The starting design was a 119-residue nanobody that used all three CDR loops to sit against a bacterial DUF4242 domain-containing protein, covering one face of a helix and the loops beside it.

Target sequence: MPRYVVERDLPDAGKLSSSDLQGISQKSCDVLEQLGPKVQWVESYVTDDKVYCVYISPDETLIRKHAELGEFPVTSIKEVKTIIDPTTAE

Starting nanobody: EVQLLESGGGLVQPGGSLRLSCAASGRTFLALTMAWFRQAPGKERELVSEIDLGGSTNYADSVKGRFTISRDNSKNTLYLQMNSLKPEDTAVYYCNAGAYSGGRRYDYWGQGTLVTVSS

The predicted pose of the binder on its target:
Amino acid sequence: MPRYVVERDLPDAGKLSSSDLQGISQKSCDVLEQLGPKVQWVESYVTDDKVYCVYISPDETLIRKHAELGEFPVTSIKEVKTIIDPTTAE
Amino acid sequence: EVQLLESGGGLVQPGGSLRLSCAASGRTFLALTMAWFRQAPGKERELVSEIDLGGSTNYADSVKGRFTISRDNSKNTLYLQMNSLKPEDTAVYYCNAGAYSGGRRYDYWGQGTLVTVSS
């Protein structure tokens, strides 16, 4: 099943409190329950002003629907074609 | 565009209760911290209470134990239960939300609702 990276512009995201992040995460989980088991949230990387979210989904449509229902901004959605790490050099 | 609309203000006797509501329209924003502010005649606007998306709350000392803030995240609705009201609570109460919309951070304000506590 395809993997996607979603880029989100969220100014001062790196300053969000643990309580804010818990609330955002709960909102995401609630939306995923509505969408069903085909879309899976893997993890998100919170930086100073951007959040990069990783999903497993059959297509981009469910990822956009998740963003619409959760009211999460979307700057770009990119399908992962391959994953590399240090073992790829070997 | 986001609009915040307060309701529930009015005239009440000392010791009485009121429940304020603030409804958000135009669900194109991710509301983080929502808050109630108040402004009495001749005074600066002051924070009354705030609540974040995770449910963490903060209260001004003058209202602790008498006021309770809450929110319904599914409706982006904010509430203030005001008990044991005093004449000093007379003010215009404003709803405020810090939110993300379209990849930007905004600070939204309602028009206010008047609360008058008088015998």

Nothing was tested at the bench, so every structure and every change in binding here is a prediction. Residues are numbered sequentially along each chain, with no antibody scheme, and all mutations are in the binder.

In CDR1, L30 lay against target K27 and F72, and L32 against target I24. In CDR2, L53 covered target G23 and I24 on the helix, while D52 hydrogen-bonded to target S19, close to the like charge of target D20. From CDR3, Y100 rested on target loop residues L10 and P11 and made a hydrogen bond to the P11 backbone. This design was the first reference, meaning the best so far, from which each mutant was made and against which it was judged.

Under F29L/G54R, the predicted interface became weaker. Binder F29 had only grazed target E71, and binder G54 had been just within reach of target S19 and G23. The mutant could not be placed reliably. A long arginine may have been hard to fit beside the helix, but the two mutations were not separated, and neither was kept.

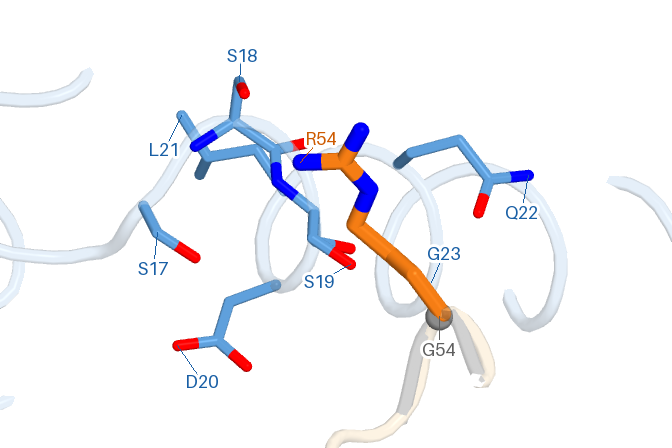
G54R laid onto the earlier pose beside target S19 to G23, with the old side chain in gray, the new one in orange and the target in blue. Dashes in these pictures mark polar contacts in a single prediction; the text counts only contacts that most of the models share.

With G98L, computed binding came out about equal to the reference. Neither glycine nor leucine at this CDR3 position made a lasting contact with the target. Elsewhere, binder T28 met target E71, binder L32 reached target L16 and binder D52 leaned on target D20. These additions brought no net benefit, and the glycine stayed.

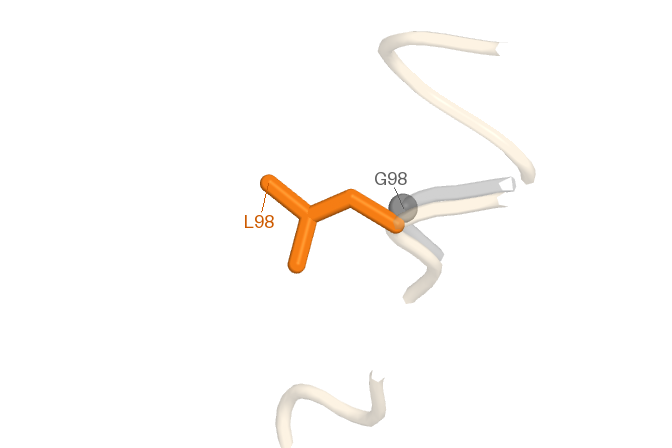
G98L, with no target residue near enough to be drawn.

The R104G mutant showed better predicted binding and became the reference. Position 104 in CDR3 only brushed target P11, before and after. The differences lay elsewhere: binder R105 now packed against P11, binder T28 against target E71 and binder L32 against target L16. Glycine allows backbone angles that other residues resist, so it may have let the loop settle and bring its neighbour to the proline ring.

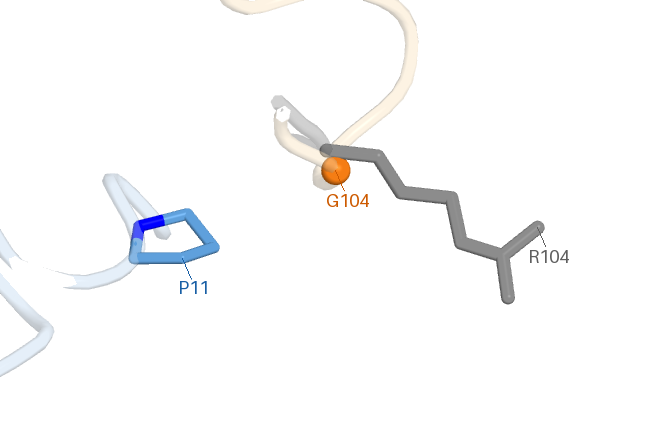
R104G beside target P11.

Under L53I, the modelled interface became much stronger, and the mutation was carried forward. Isoleucine kept the leucine's contacts with target G23 and I24 and added target D20, while binder L32 also packed against I24. The two side chains are the same size, but isoleucine branches nearer the backbone. That shape probably suited the shallow patch of helix where G23 offers no side chain.

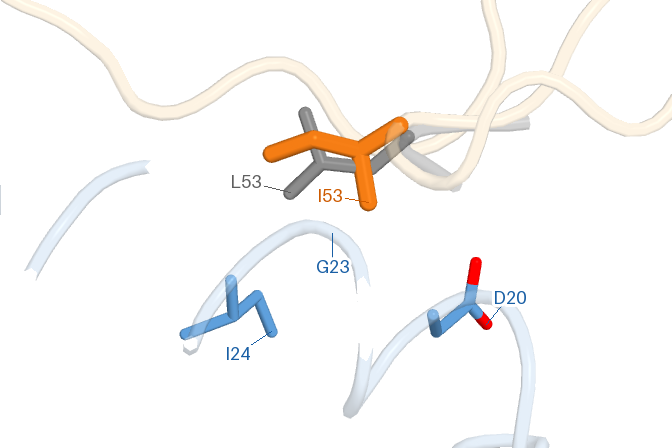
L53I against target D20, G23 and I24.

With L32E/Y100W, predicted binding came out far weaker than for the reference. Binder L32 had lain on target L16 and I24, and binder Y100 on target L10 and P11, but the mutant had no dependable pose. Glutamate would put a charge on a hydrophobic patch, and tryptophan is bulkier than tyrosine and lacks its hydroxyl. Either could have done the damage.

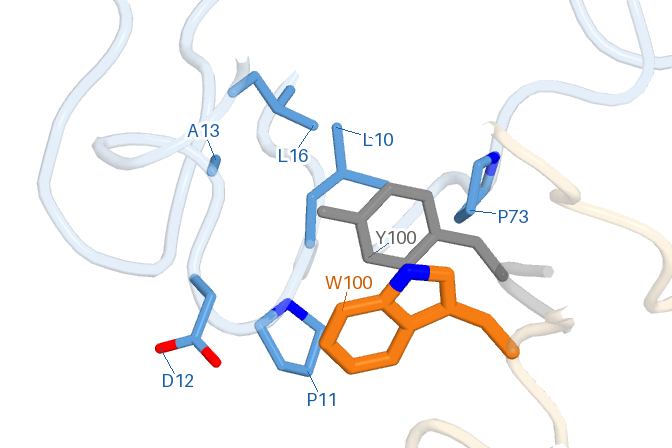
Y100W laid onto the earlier pose, near target L10 to A13, L16 and P73.

The I53L/G54F mutant showed much poorer computed binding, and its position on the target was uncertain. It gave up the isoleucine that had spanned target D20, G23 and I24, and put an aromatic ring where glycine had skimmed target S19, Q22 and G23. Undoing the earlier gain probably accounted for some of the loss, and crowding at the helix may have added to it.

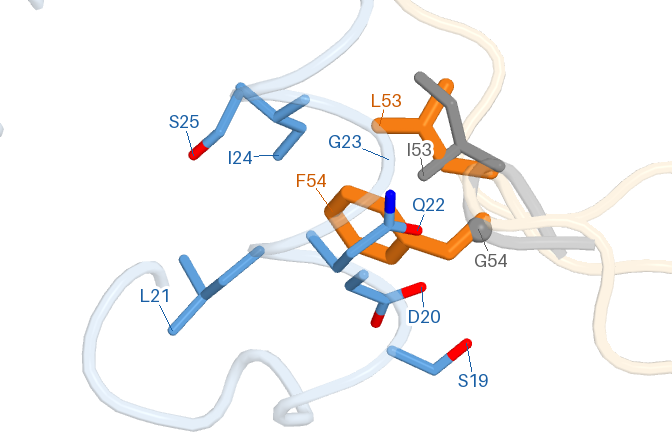
I53L and G54F laid onto the earlier pose along target S19 to S25.

Under F29Y/Y100R, the interface was predicted to weaken greatly. No convincing arrangement of the complex emerged. Binder F29 had been marginal, at the edge of target E71, whereas binder Y100 had supplied both packing and a hydrogen bond at target P11. Trading that flat ring for a flexible, charged chain seemed the likelier cause, though it was not tried alone.

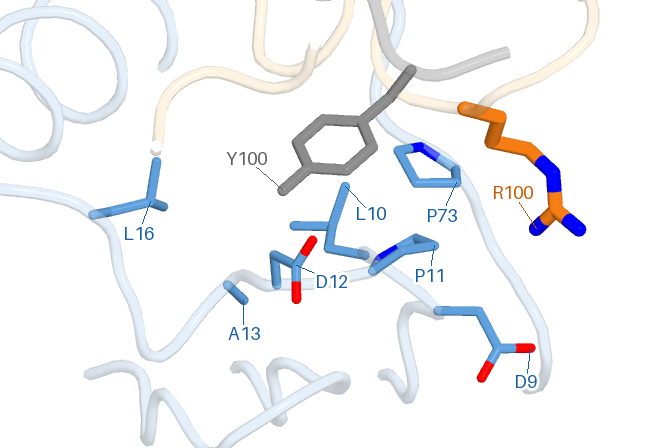
Y100R near target D9 to A13, L16 and P73.

With G54D/Y100G, modelled binding again came out far weaker, with no settled pose. Glycine at 100 removed the whole side chain that had covered target L10 and P11. Aspartate at 54 added a negative charge in a region already holding binder D52 and target D20. Lost packing and charge repulsion were both plausible explanations.

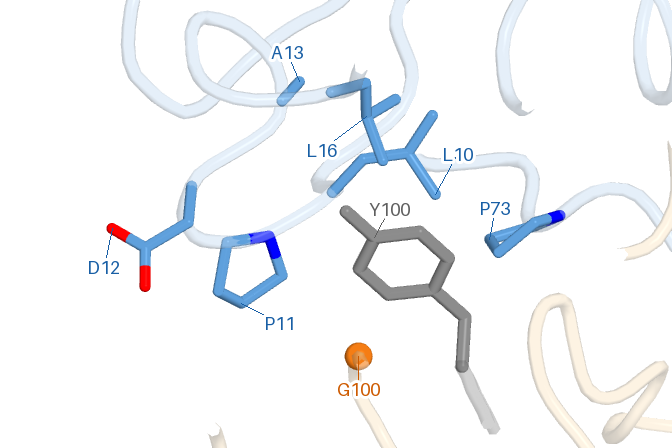
Y100G laid onto the earlier pose, with target L10, P11 and their neighbours.

The L30K mutant showed far poorer predicted binding and could not be positioned with confidence. The leucine had lain against target K27 and F72, where a nonpolar side chain can use both the lysine's methylenes and the phenyl ring. A lysine in its place would bring a second positive charge toward K27 and offer F72 a poorer partner. As a single mutation, this pointed directly to binder L30 as important.

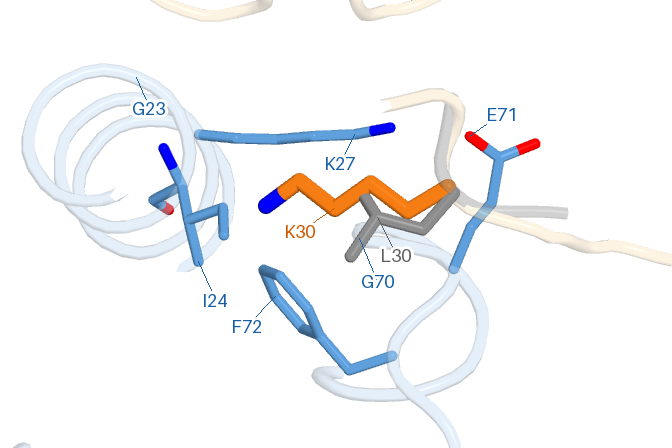
L30K laid onto the earlier pose, near target I24, K27, E71 and F72.

Under L32V/D52R/Y100F, the computed interface became much weaker. Binder R52 did form a salt bridge with target D20, and binder L30 gained a backbone-to-backbone hydrogen bond with target E71. However, the hydrogen bond to target S19 was gone, and the shorter V32 kept target L16 but lost I24. Binder F100 still covered target L10 and P11 but, lacking a hydroxyl, made no bond to the P11 backbone. Together these losses apparently outweighed an attractive charge pair.

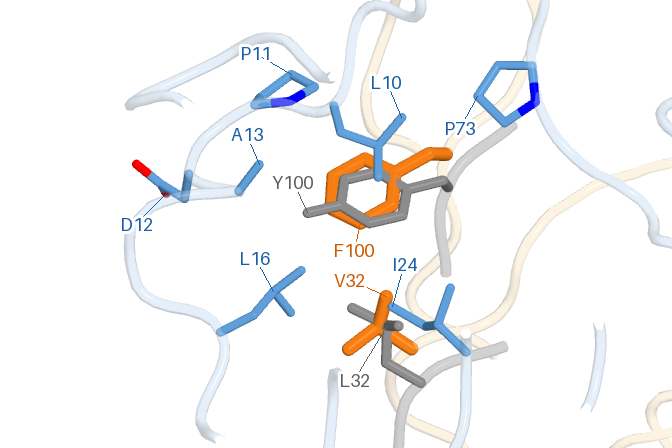
Y100F and L32V with target L10, P11, L16 and I24.

With S56K/G103A, predicted binding came out stronger, and this mutant became the reference. Position 56 in CDR2 remained at the fringe of target S19, and position 103 in CDR3 at the fringe of target D9 and P11. The contacts did not explain the gain or show which mutation produced it.

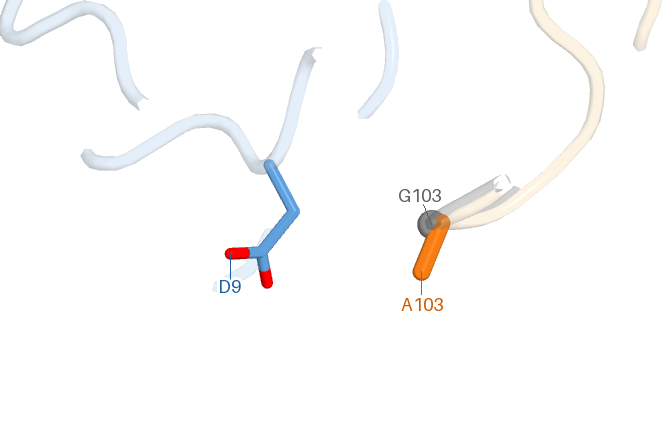
G103A beside target D9.

The G26K mutant showed poorer modelled binding and was dropped. The CDR1 glycine had made no persistent contact, and the lysine only grazed target E71, without a salt bridge. So slight a contact did not account for the loss, although the loop may have depended on glycine's flexibility.

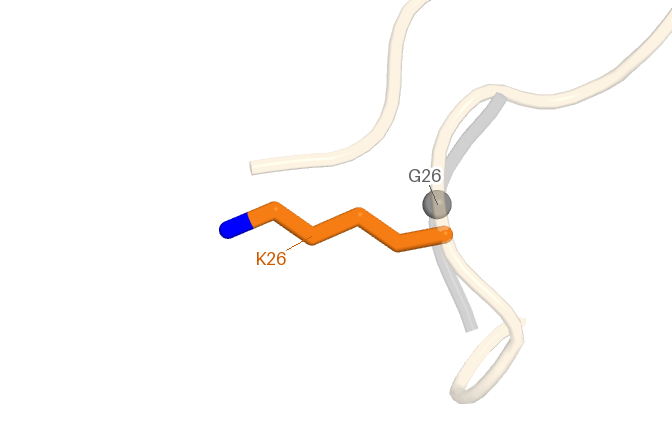
G26K, with no target residue close enough to appear.

Under T28S, the predicted interface became far weaker, and the pose was no longer well defined. In this reference, binder T28 had no steady hold on the target, so no lost contact explained the result. Serine lacks only a methyl group relative to threonine, which suggested an indirect effect on CDR1.

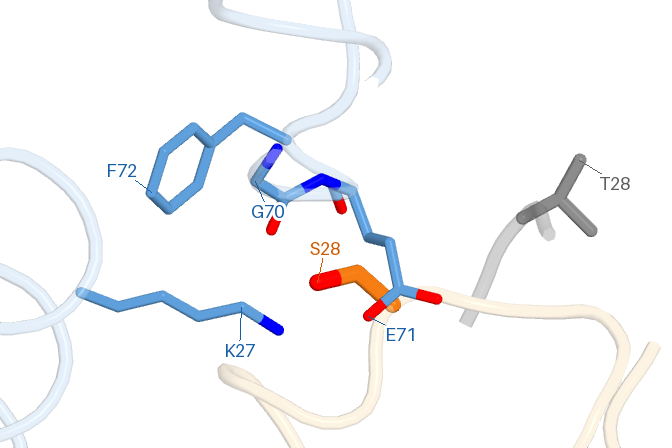
T28S laid onto the earlier pose near target K27, G70, E71 and F72.

With T28S/L32I/A103G, computed binding came out stronger than for the reference, and all three mutations were carried forward. Binder S28 now packed against target E71, and I32 lay on target D20 and I24, where leucine had used L16 and I24. Position 103, back to glycine, stayed peripheral, and binder R105 lost its packing on target P11. The serine that had been so costly alone was thus accommodated here, perhaps because its companions changed how the loops sat. No single mutation could be given the credit.

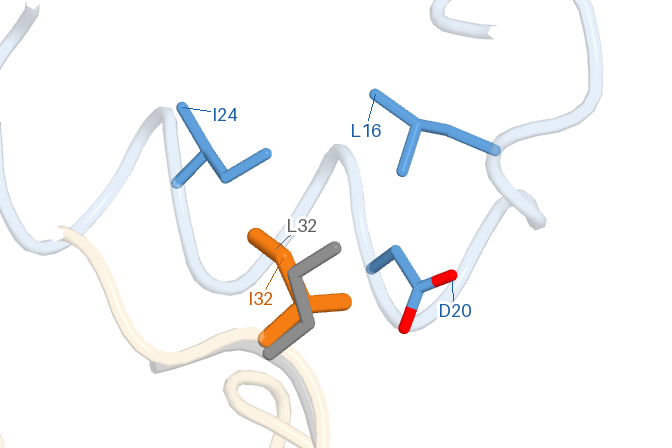
L32I with target L16, D20 and I24.

The G54Q mutant showed much poorer predicted binding and gave no trustworthy pose. The glycine had sat just off target S19, Q22 and G23. Arginine, phenylalanine and aspartate had each appeared here in weaker double mutants, but glutamine isolated the position. With such different chemistries faring badly, the simplest reading was that there was little room for a side chain, or that the CDR2 turn needed glycine's backbone freedom.

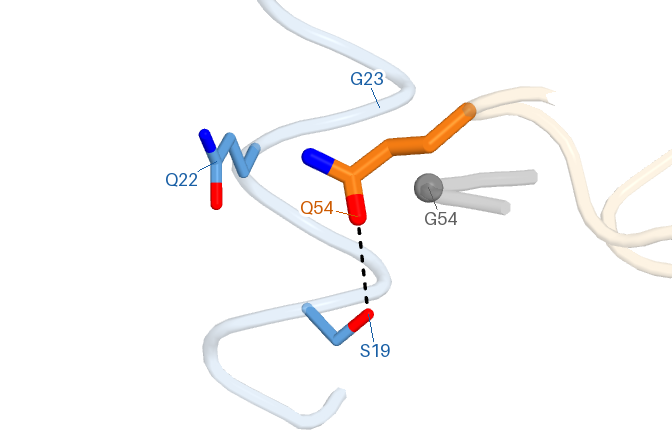
G54Q facing target S19, Q22 and G23.

Under S28Y/I32W/G103R, the modelled interface became far weaker, and the binder could not be placed securely. All three mutations added bulk: at 28 against target E71, at 32 against target D20 and I24, and at 103 near target D9 and P11. Tryptophan in the space that isoleucine had filled was an obvious suspect, but any of them might have held the surfaces apart.

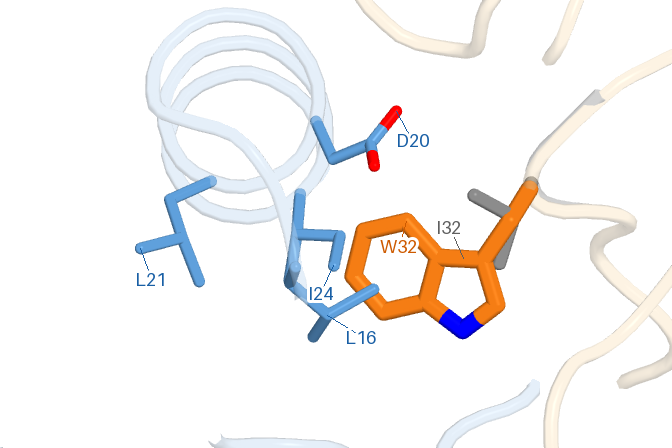
I32W laid onto the earlier pose near target L16, D20, L21 and I24.

With I53L, predicted binding came out far weaker than for the reference. Leucine still covered target G23 and I24 but no longer packed against target D20. This mirrored the earlier L53I result in a different background, supporting the idea that the position of the branch mattered at this site.

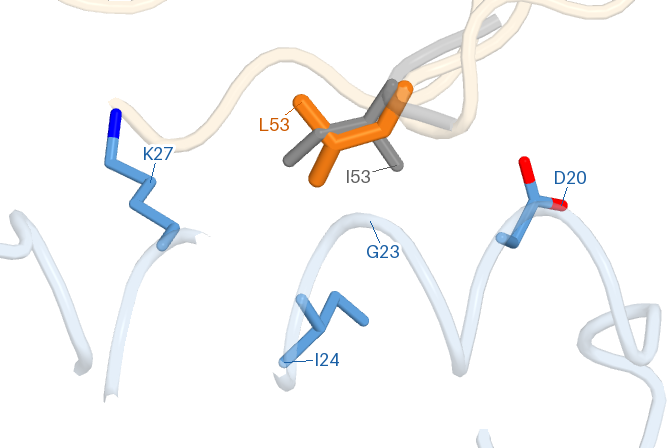
I53L with target D20, G23, I24 and K27.

The best design overall was therefore the reference produced by T28S/L32I/A103G. It differed from the start by T28S/L32I/L53I/S56K/R104G and was predicted to bind far better.

Final nanobody: EVQLLESGGGLVQPGGSLRLSCAASGRSFLAITMAWFRQAPGKERELVSEIDIGGKTNYADSVKGRFTISRDNSKNTLYLQMNSLKPEDTAVYYCNAGAYSGGGRYDYWGQGTLVTVSS

Its interface was modelled with confidence and included two framework contacts: a backbone hydrogen bond between binder N73 and target K27, and a hydrogen bond from binder N76 to target E71.

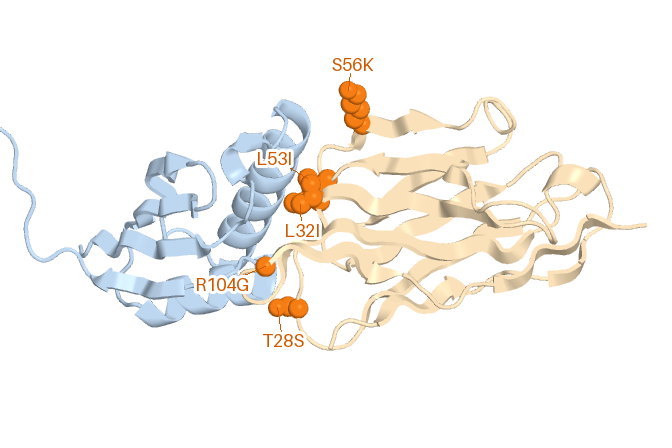
The whole final complex, with the target in pale blue, the binder in pale orange and the side chains that differ from the start as orange spheres.

Taken together, the predictions favored a binder that laid medium-sized aliphatic side chains along the target helix. The firmest evidence was for isoleucine at 53, over target D20, G23 and I24, with glycine beside it at 54 and leucine at 30 against target K27 and F72. Isoleucine or leucine suited position 32, on target I24. Tyrosine at 100 held target L10 and P11 through packing and a hydrogen bond to the backbone, and every replacement fared badly, though always alongside other mutations. Around this core, the favored design kept D52 bonded to target S19, glycine at 26 and 104, and a serine at 28 whose value depended on the accompanying changes.

The predictions argued against lysine at 30, leucine at 53 and a side chain at 54. Less directly, they also argued against charge or great bulk at 32, and against giving up hydrogen bonds and close packing in exchange for a salt bridge to target D20.